The target, an anti-anti-sigma factor from Azoarcus, poses a mixed chemical problem. A strand edge offers backbone hydrogen bonds, while the neighbouring helical surface sets hydrophobic side chains among polar and charged ones. A nanobody has to complement all of these in a single pose.

Target sequence: MSHPADTDQPDAEDRLRVALTGDVDIYAAETLKAQLLDQLLRTRVLELDLAEVSLIDTAGMQILVLLKRTAEREGRELRLSQHSATAAEAIQFLGLGPFFGDPLPIQPQWT

Starting nanobody: QVQLVESGGGLVQPGRSLRLSCAASGYTISDKTMAWYRQAPGKQRELVASINSAGVMIYADSVKGRFTISRDNGKNTVYLQMNSLKPEDTAVYYCNVDIHKYWGQGTQVTVSS

Predicted starting complex, target first:
Amino acid sequence: MSHPADTDQPDAEDRLRVALTGDVDIYAAETLKAQLLDQLLRTRVLELDLAEVSLIDTAGMQILVLLKRTAEREGRELRLSQHSATAAEAIQFLGLGPFFGDPLPIQPQWT
Amino acid sequence: QVQLVESGGGLVQPGRSLRLSCAASGYTISDKTMAWYRQAPGKQRELVASINSAGVMIYADSVKGRFTISRDNGKNTVYLQMNSLKPEDTAVYYCNVDIHKYWGQGTQVTVSS
Repeated sequence: MSHPADTDQPDAEDRLRVALTGDVDIYAAETLKAQLLDQLLRTRVLELDLAEVSLIDTAGMQILVLLKRTAEREGRELRLSQHSATAAEAIQFLGLGPFFGDPLPIQPQWT
Repeated sequence: QVQLVESGGGLVQPGRSLRLSCAASGYTISDKTMAWYRQAPGKQRELVASINSAGVMIYADSVKGRFTISRDNGKNTVYLQMNSLKPEDTAVYYCNVDIHKYWGQGTQVTVSS
């Protein structure tokens, strides 16, 4: 595919839903940023399914913050959904719920 | 000098499995993001799955739970295990190295009864 996407309106690029899997942490940070930005900049709405995020630390959270700010700057939208317990707890712990604006699941994850 | 050789495509019935391989030569993939994309007739090329050098994976929602991307850095190869194949998975599948930098020629996957 040539790069006519700058001038086209393909239907598949209006919304993109992808699942993120693995440890979203300091060790993944540089390559994860590029990986997720690539997806964000190809759609008007990017939905990230966080059900399979097994770990997220401060560096991983900073990448999600960067994605949200980039989406706003570029006139795009980032939505987070299906949060794993770990992801939801990290967002709540850091007080970032209002910043992202997505509903967080409330589940008993401990026993 | 850089070559990506895809293999493992074919014609299969719905519900069956295929495993795609992409062997890279002339380029070391161990510190790179690898991906599989697909393009069905009349559609835009879309991401199927990607895996970064730290093992973090992204899957298109349409293949989540059915497809698994993996890598073997020792063999300089990336794989796509495709289970529970559906007719809508019919497409040419392309290997991508280093976030759009290098592309394979594609391998056809056809799922029909």

All structures and binding effects here are computed predictions, with no experimental measurement behind them. Numbering runs sequentially along each chain and follows no antibody scheme.

At the start, the binder's CDR2 loop pairs with the target's strand and leans on the helical surface, while CDR3 reaches target Asp38 and Arg42. Each trial mutates the binder and is compared with the working design, the best so far.

## Trial 1

Q: What follows from mutating asparagine 52 to serine and serine 53 to asparagine? In CDR2, Asn52 hydrogen-bonds to target Thr31, which Ser53 only grazes.

A: Predicted affinity increases, and this becomes the working design. Asn53 takes over the bond to Thr31, while Ser52 sits lightly against the target. Binder Tyr37 gains a hydrogen bond to target Gln35, and binder Ala54 meets target Tyr27. The amide may be better placed at 53, though the mutations act together here.

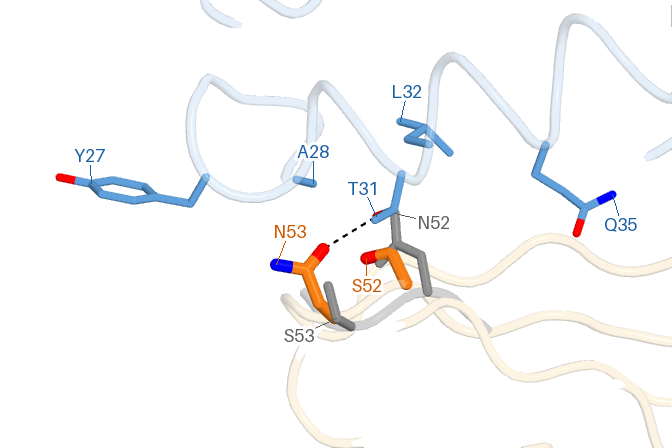
Asparagine 52 to serine and serine 53 to asparagine near target Ala28 and Thr31, with old side chains gray, new ones orange and target residues blue. Throughout, dashed lines are the polar contacts of just the one model drawn; some don't hold up in repeat predictions, and the text doesn't count them.

## Trial 2

Q: How do methionine 57 to aspartate, isoleucine 58 to threonine and lysine 101 to glutamate fare? Met57 pairs backbones with target Thr21, Ile58 nestles against target Val18, Leu32, Gln35 and Leu36, and Lys101 has no lasting contact.

A: The variant is far less likely to bind, by the model, and has no reliable pose. A smaller, polar residue at 58 plausibly suits that hydrophobic patch poorly, but the added negative charges could also matter.

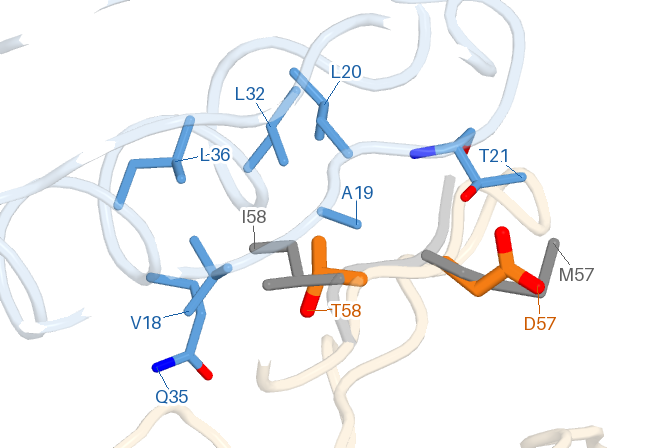
Isoleucine 58 to threonine and methionine 57 to aspartate, overlaid on the earlier pose near target Val18, Thr21 and Leu36.

## Trial 3

Q: In CDR1, Thr33 just brushes target Thr31 and Gln35. What does threonine 33 to asparagine do?

A: The mutation raises predicted affinity and is kept. Asn33 rests on Thr31 and hydrogen-bonds to Gln35, which binder Leu47 now also touches. The longer side chain probably brings a polar group within reach of the glutamine.

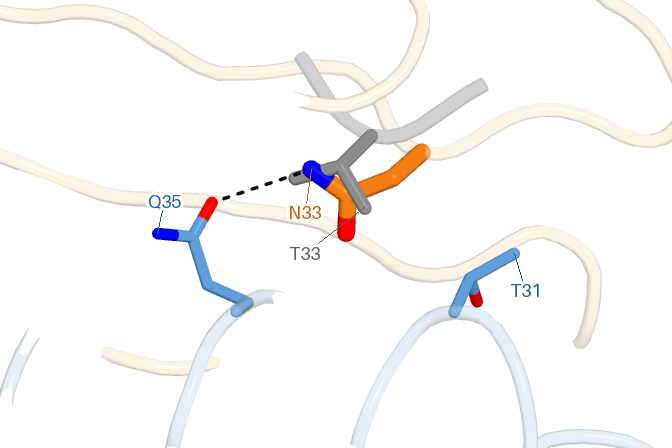
Threonine 33 to asparagine beside target Thr31 and Gln35.

## Trial 4

Q: Asn53 hydrogen-bonds to target Thr31 and the backbone of target Tyr27. What happens with asparagine 53 to serine?

A: Predicted affinity decreases, so Asn53 stays. Serine makes only glancing contact with Thr31 and appears too short for either bond. This single mutation isolates the value of the asparagine.

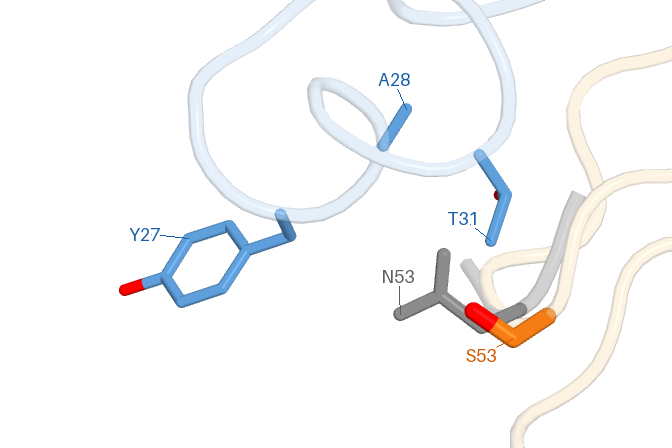
Asparagine 53 to serine near target Tyr27, Ala28 and Thr31.

## Trial 5

Q: What comes of isoleucine 29 to leucine, isoleucine 99 to valine and histidine 100 to arginine? Ile29 has no stable contact. In CDR3, Ile99 lies against target Ala34 and Gln35, and His100 hydrogen-bonds to target Asp38.

A: By the model, this variant is more likely to bind, and all three mutations are carried forward. Arg100 forms a salt bridge with Asp38, despite lying near positive target Arg42. Val99 adds contact with Asp38, and Leu29 remains uninvolved. The charge pair is an appealing explanation, but its share is not isolated.

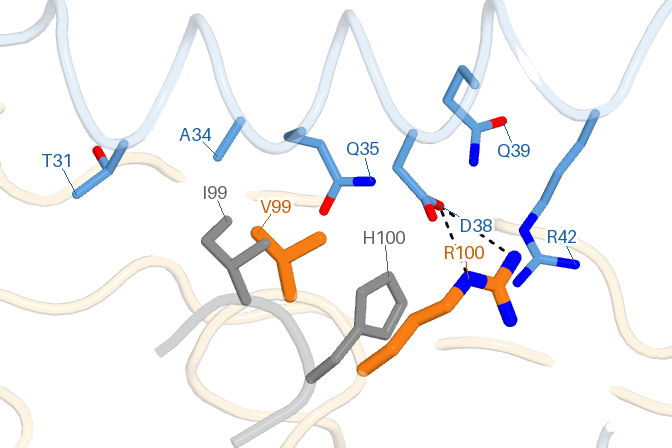
Histidine 100 to arginine and isoleucine 99 to valine near target Ala34, Asp38 and Arg42.

## Trial 6

Q: Asn33 hydrogen-bonds to target Gln35. What is the effect of asparagine 33 to aspartate?

A: Predicted affinity is essentially unchanged, and the working design keeps Asn33. Aspartate makes the bond too, suggesting that a hydrogen-bond acceptor of this length suffices, charged or neutral.

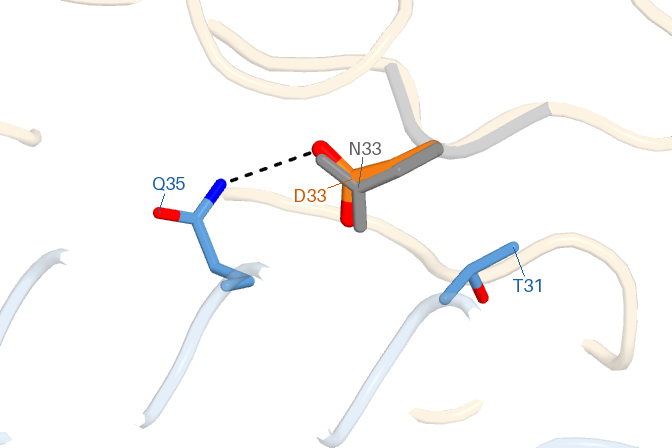
Asparagine 33 to aspartate beside target Thr31 and Gln35.

## Trial 7

Q: What about aspartate 31 to tyrosine with asparagine 53 to leucine? Binder Asp31 skims target Thr31, while Asn53 bonds to that threonine and the target's Tyr27 backbone.

A: The pair lowers predicted affinity and is dropped. Neither new residue holds a contact, and binder Asn33 loses its bond to target Gln35, although binder Lys32 gains a salt bridge with target Glu30. Leucine resembles asparagine in size but lacks its polar groups, a likely part of the cost.

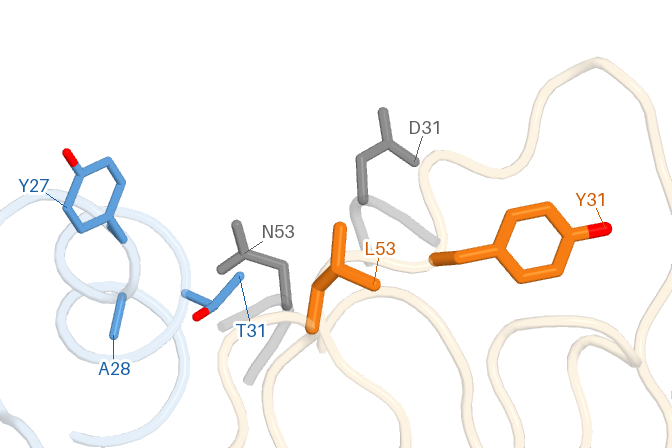
Asparagine 53 to leucine and aspartate 31 to tyrosine near target Tyr27 and Thr31.

## Trial 8

Q: Binder Asp31 and Gly55 only graze target Thr31 and Thr21, respectively. How do aspartate 31 to serine and glycine 55 to glutamate perform?

A: The model rates binding as less likely, so neither is kept. Both contacts remain faint and do not explain the result. Glycine may allow a loop shape that other residues strain.

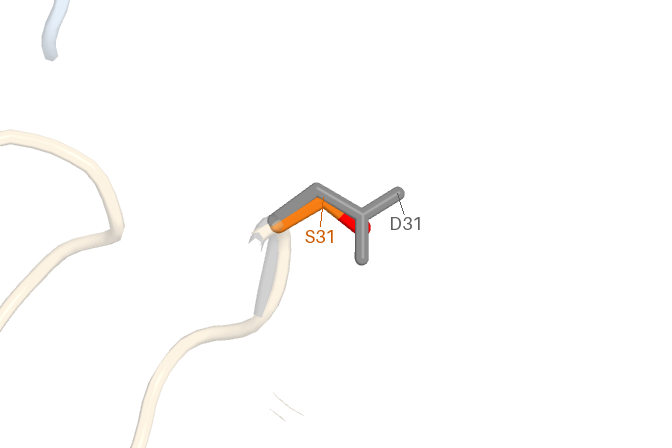
Aspartate 31 to serine, with no target residue close enough to be drawn.

## Trial 9

Q: What results from asparagine 33 to leucine, serine 50 to threonine and glycine 55 to alanine? Asn33 bonds to target Gln35, Ser50 sits against it, and Gly55 brushes target Thr21.

A: Predicted affinity falls sharply, with no dependable pose. Leucine cannot hydrogen-bond to Gln35, and the extra methyl groups at 50 and 55 may crowd the fit. Their effects cannot be separated.

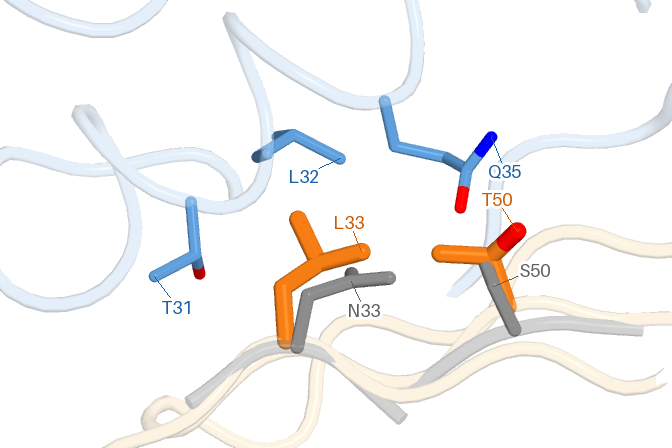
Asparagine 33 to leucine and serine 50 to threonine, overlaid on the earlier pose near target Thr31 and Gln35.

## Trial 10

Q: How does the binder respond to asparagine 53 to tyrosine, valine 56 to proline and isoleucine 58 to arginine? Asn53 bonds to target Tyr27 and Thr31, Val56 touches target Val24, Ala28 and Leu32, and Ile58 covers the patch around target Val18 and Leu36.

A: Binding becomes much less likely in the model, which cannot place the variant with confidence. Losing the amide, constraining the backbone with proline and pushing a charge into a hydrophobic patch are all plausible causes.

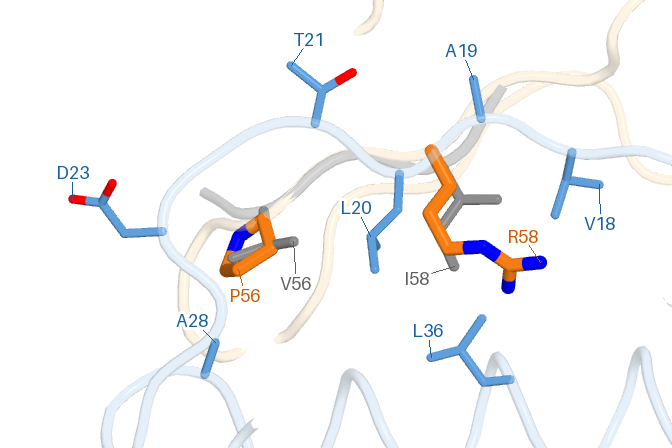
Isoleucine 58 to arginine and valine 56 to proline, overlaid on the earlier pose near target Val18, Ala28 and Leu36.

## Trial 11

Q: Tyr59 pairs backbones with target Ala19, and Val99 contacts target Ala34, Gln35 and Asp38. What do tyrosine 59 to threonine and valine 99 to alanine change?

A: Predicted affinity holds about level, and the working design stands. Thr59 preserves the backbone bond, which evidently needs no aromatic ring. Ala99 makes only light contact, binder Leu47 leaves target Gln35, and binder Tyr37 gains a bond to target Gln39. Either the changes are minor or they offset one another.

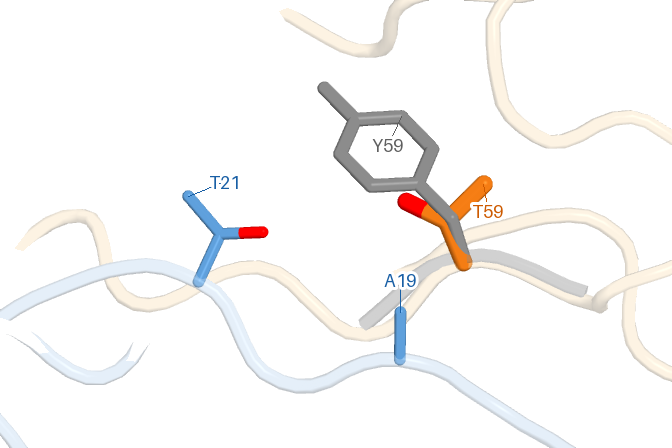
Tyrosine 59 to threonine beside target Ala19 and Thr21.

## Trial 12

Q: What follows aspartate 31 to glycine, asparagine 33 to aspartate and arginine 100 to glycine? Binder Asp31 grazes target Thr31, Asn33 bonds to target Gln35, and Arg100 forms a salt bridge with target Asp38.

A: There is a large decrease in predicted affinity, and no trustworthy pose emerges. Asp33 is tolerated alone, so suspicion falls on the glycines, especially the one that removes the salt bridge.

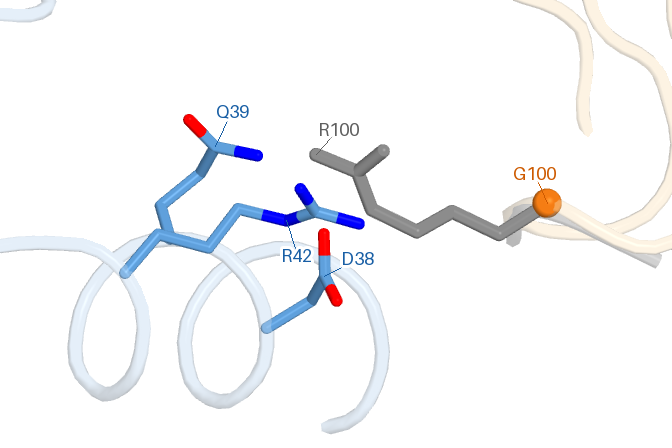
Arginine 100 to glycine near target Asp38, Gln39 and Arg42.

## Trial 13

Q: Ser50 lies against target Gln35, and Arg100 against target Asp38 and Arg42. How does serine 50 to aspartate fare alongside arginine 100 to glycine?

A: This variant is far less likely to bind, by the model, and its placement is uncertain. Losing Arg100 is again a suspect, although burying an aspartate beside Gln35 could be costly in itself.

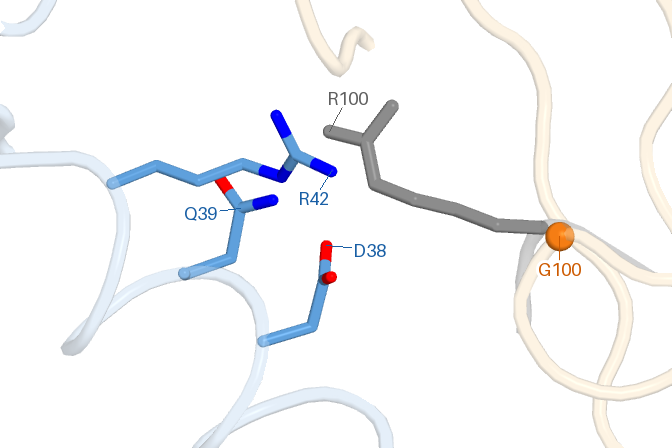
Arginine 100 to glycine, overlaid on the earlier pose near target Asp38 and Arg42.

## Trial 14

Q: What happens with alanine 54 to aspartate and arginine 100 to serine? Ala54 rests on target Tyr27 and Ala28, while Arg100 pairs with target Asp38.

A: Predicted affinity drops steeply, without a credible pose. Serine cannot replace the salt bridge, and aspartate puts charge against a largely nonpolar surface. Shortening residue 100 repeatedly accompanies large losses, but always in company with other mutations.

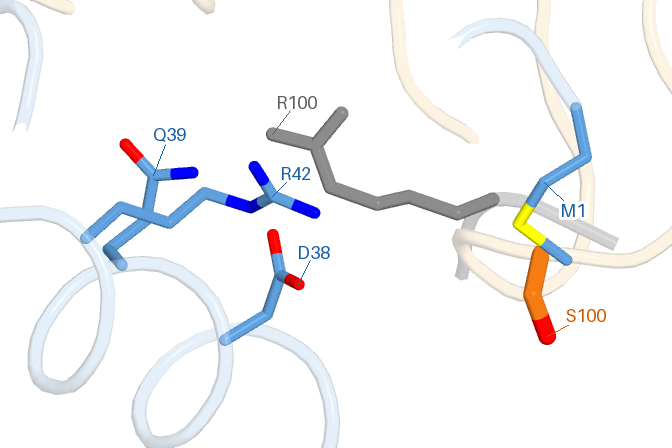
Arginine 100 to serine, overlaid on the earlier pose near target Asp38, Gln39 and Arg42.

## Trial 15

Q: Val56 touches target Val24, Ala28 and Leu32, and Tyr59 pairs backbones with target Ala19. What comes of valine 56 to tyrosine and tyrosine 59 to arginine?

A: The model finds binding much less likely, and both are discarded. Tyr56 extends its contacts along target Leu20 to Asp23, while Arg59 keeps the backbone bond and adds a salt bridge to target Glu52. However, binder Asn33 loses its bond to target Gln35, and binder Asn53 its bond to the target's Tyr27 backbone. The bulky ring may wedge the binder away from those partners.

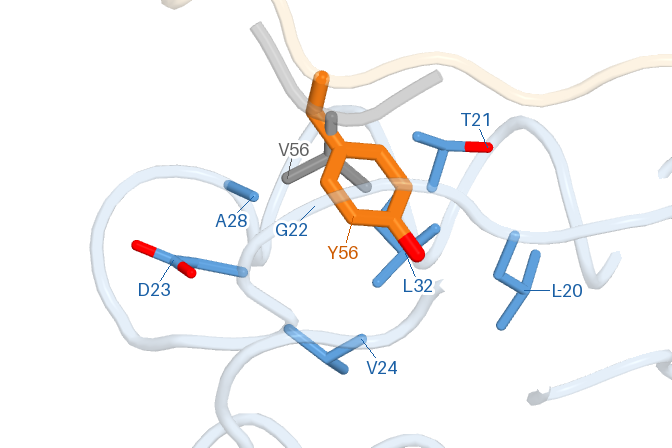
Valine 56 to tyrosine among target Leu20, Asp23, Val24, Ala28 and Leu32.

## Trial 16

Q: Val56 and Ile58 cover the hydrophobic surface around target Leu32. What do valine 56 to glycine and isoleucine 58 to lysine do?

A: Predicted affinity decreases greatly, and the model settles on no convincing pose. Glycine gives up side-chain packing, and lysine brings a charge that is expensive to bury. Either could be responsible.

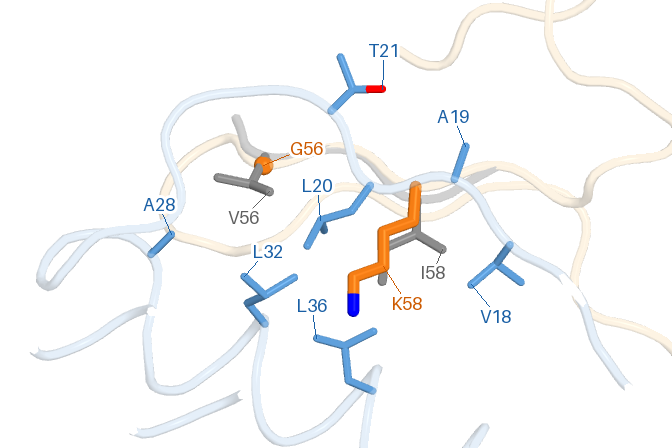
Isoleucine 58 to lysine and valine 56 to glycine, overlaid on the earlier pose near target Val18, Leu32 and Leu36.

## Trial 17

Q: What does valine 56 to alanine do alone, given that valine reaches target Val24, Ala28 and Leu32?

A: It makes little difference to predicted affinity, and Val56 stays. Alanine retains only the Leu32 contact, so the others seem to contribute little.

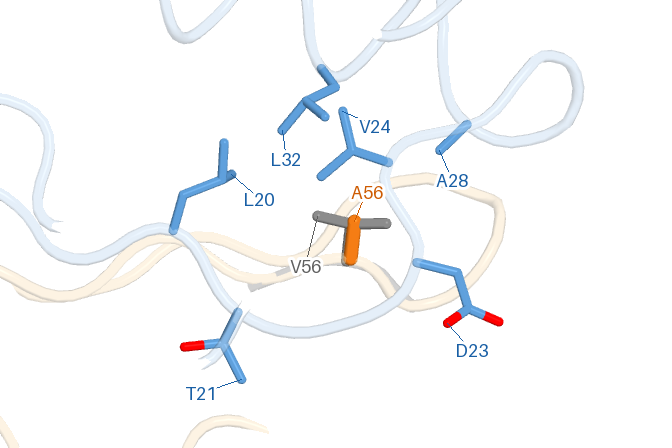
Valine 56 to alanine near target Val24, Ala28 and Leu32.

## Trial 18

Q: With Val56 on the same target residues, Val24, Ala28 and Leu32, how does valine 56 to leucine compare?

A: The variant is about as likely to bind, by the model, and is not adopted. Leucine also reaches target Thr21 and Gly22, but binder Ile58 trades target Leu32 for Leu20, and binder Asn53 loses a backbone bond to target Thr31. Added packing may be offset by these shifts.

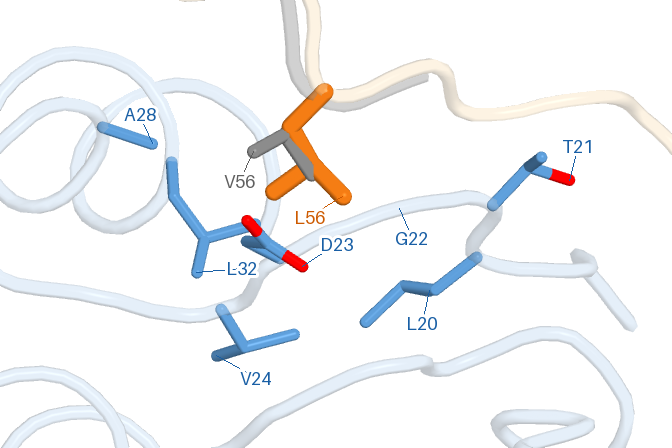
Valine 56 to leucine near target Thr21, Gly22, Val24 and Leu32.

## Trial 19

Q: Gly55 skims target Thr21, while Met57 lies against it and pairs with its backbone. What results from glycine 55 to leucine and methionine 57 to leucine?

A: Predicted affinity decreases, leaving the working design as it is. The Thr21 contacts persist, binder Ile58 gains target Leu20, and binder Gln44 bonds to the target's Asp11 backbone. These contacts do not account for the decline, though losing glycine may again strain the loop.

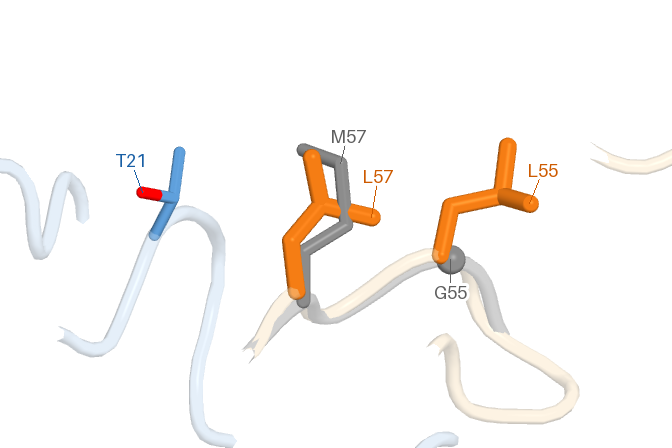
Methionine 57 to leucine and glycine 55 to leucine beside target Thr21.

## What the predictions favor

The overall best design comes from trial 5 and includes the mutations of trials 1 and 3. It carries Leu29, Asn33, Ser52, Asn53, Val99 and Arg100, has a confidently modelled interface, and is predicted to bind far better than the start.

Final design: QVQLVESGGGLVQPGRSLRLSCAASGYTLSDKNMAWYRQAPGKQRELVASISNAGVMIYADSVKGRFTISRDNGKNTVYLQMNSLKPEDTAVYYCNVDVRKYWGQGTQVTVSS

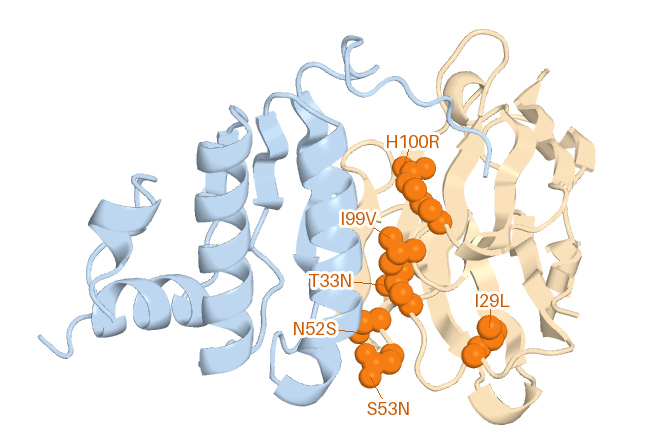
The whole final complex, with the target pale blue, the binder pale orange and side chains that differ from the start as orange spheres.

Along the target's strand, the favored design pairs the backbones of binder Met57, Tyr59 and Asp61 with target Thr21, Ala19 and Arg17. Binder Asp61 and Lys64 add salt bridges to target Arg17 and Asp49, although neither is varied here.

On the helical surface, the predictions favor well-placed polar groups: asparagine at binder 53 for target Tyr27 and Thr31, and asparagine or aspartate at binder 33 for target Gln35. They also point to hydrophobic Ile58 against target Val18, Leu32 and Leu36, and Arg100 opposite target Asp38, though both inferences rest on combined mutations. Binder position 56 accepts alanine, valine or leucine, and positions 59 and 99 tolerate smaller residues.

The predictions disfavor serine at binder 53 and, less certainly, polar or charged residues at 58, a short side chain at 100, an aromatic ring at 56 and replacement of Gly55. Above all, they favor preserving the hydrogen bonds to the helical surface over simply adding contact.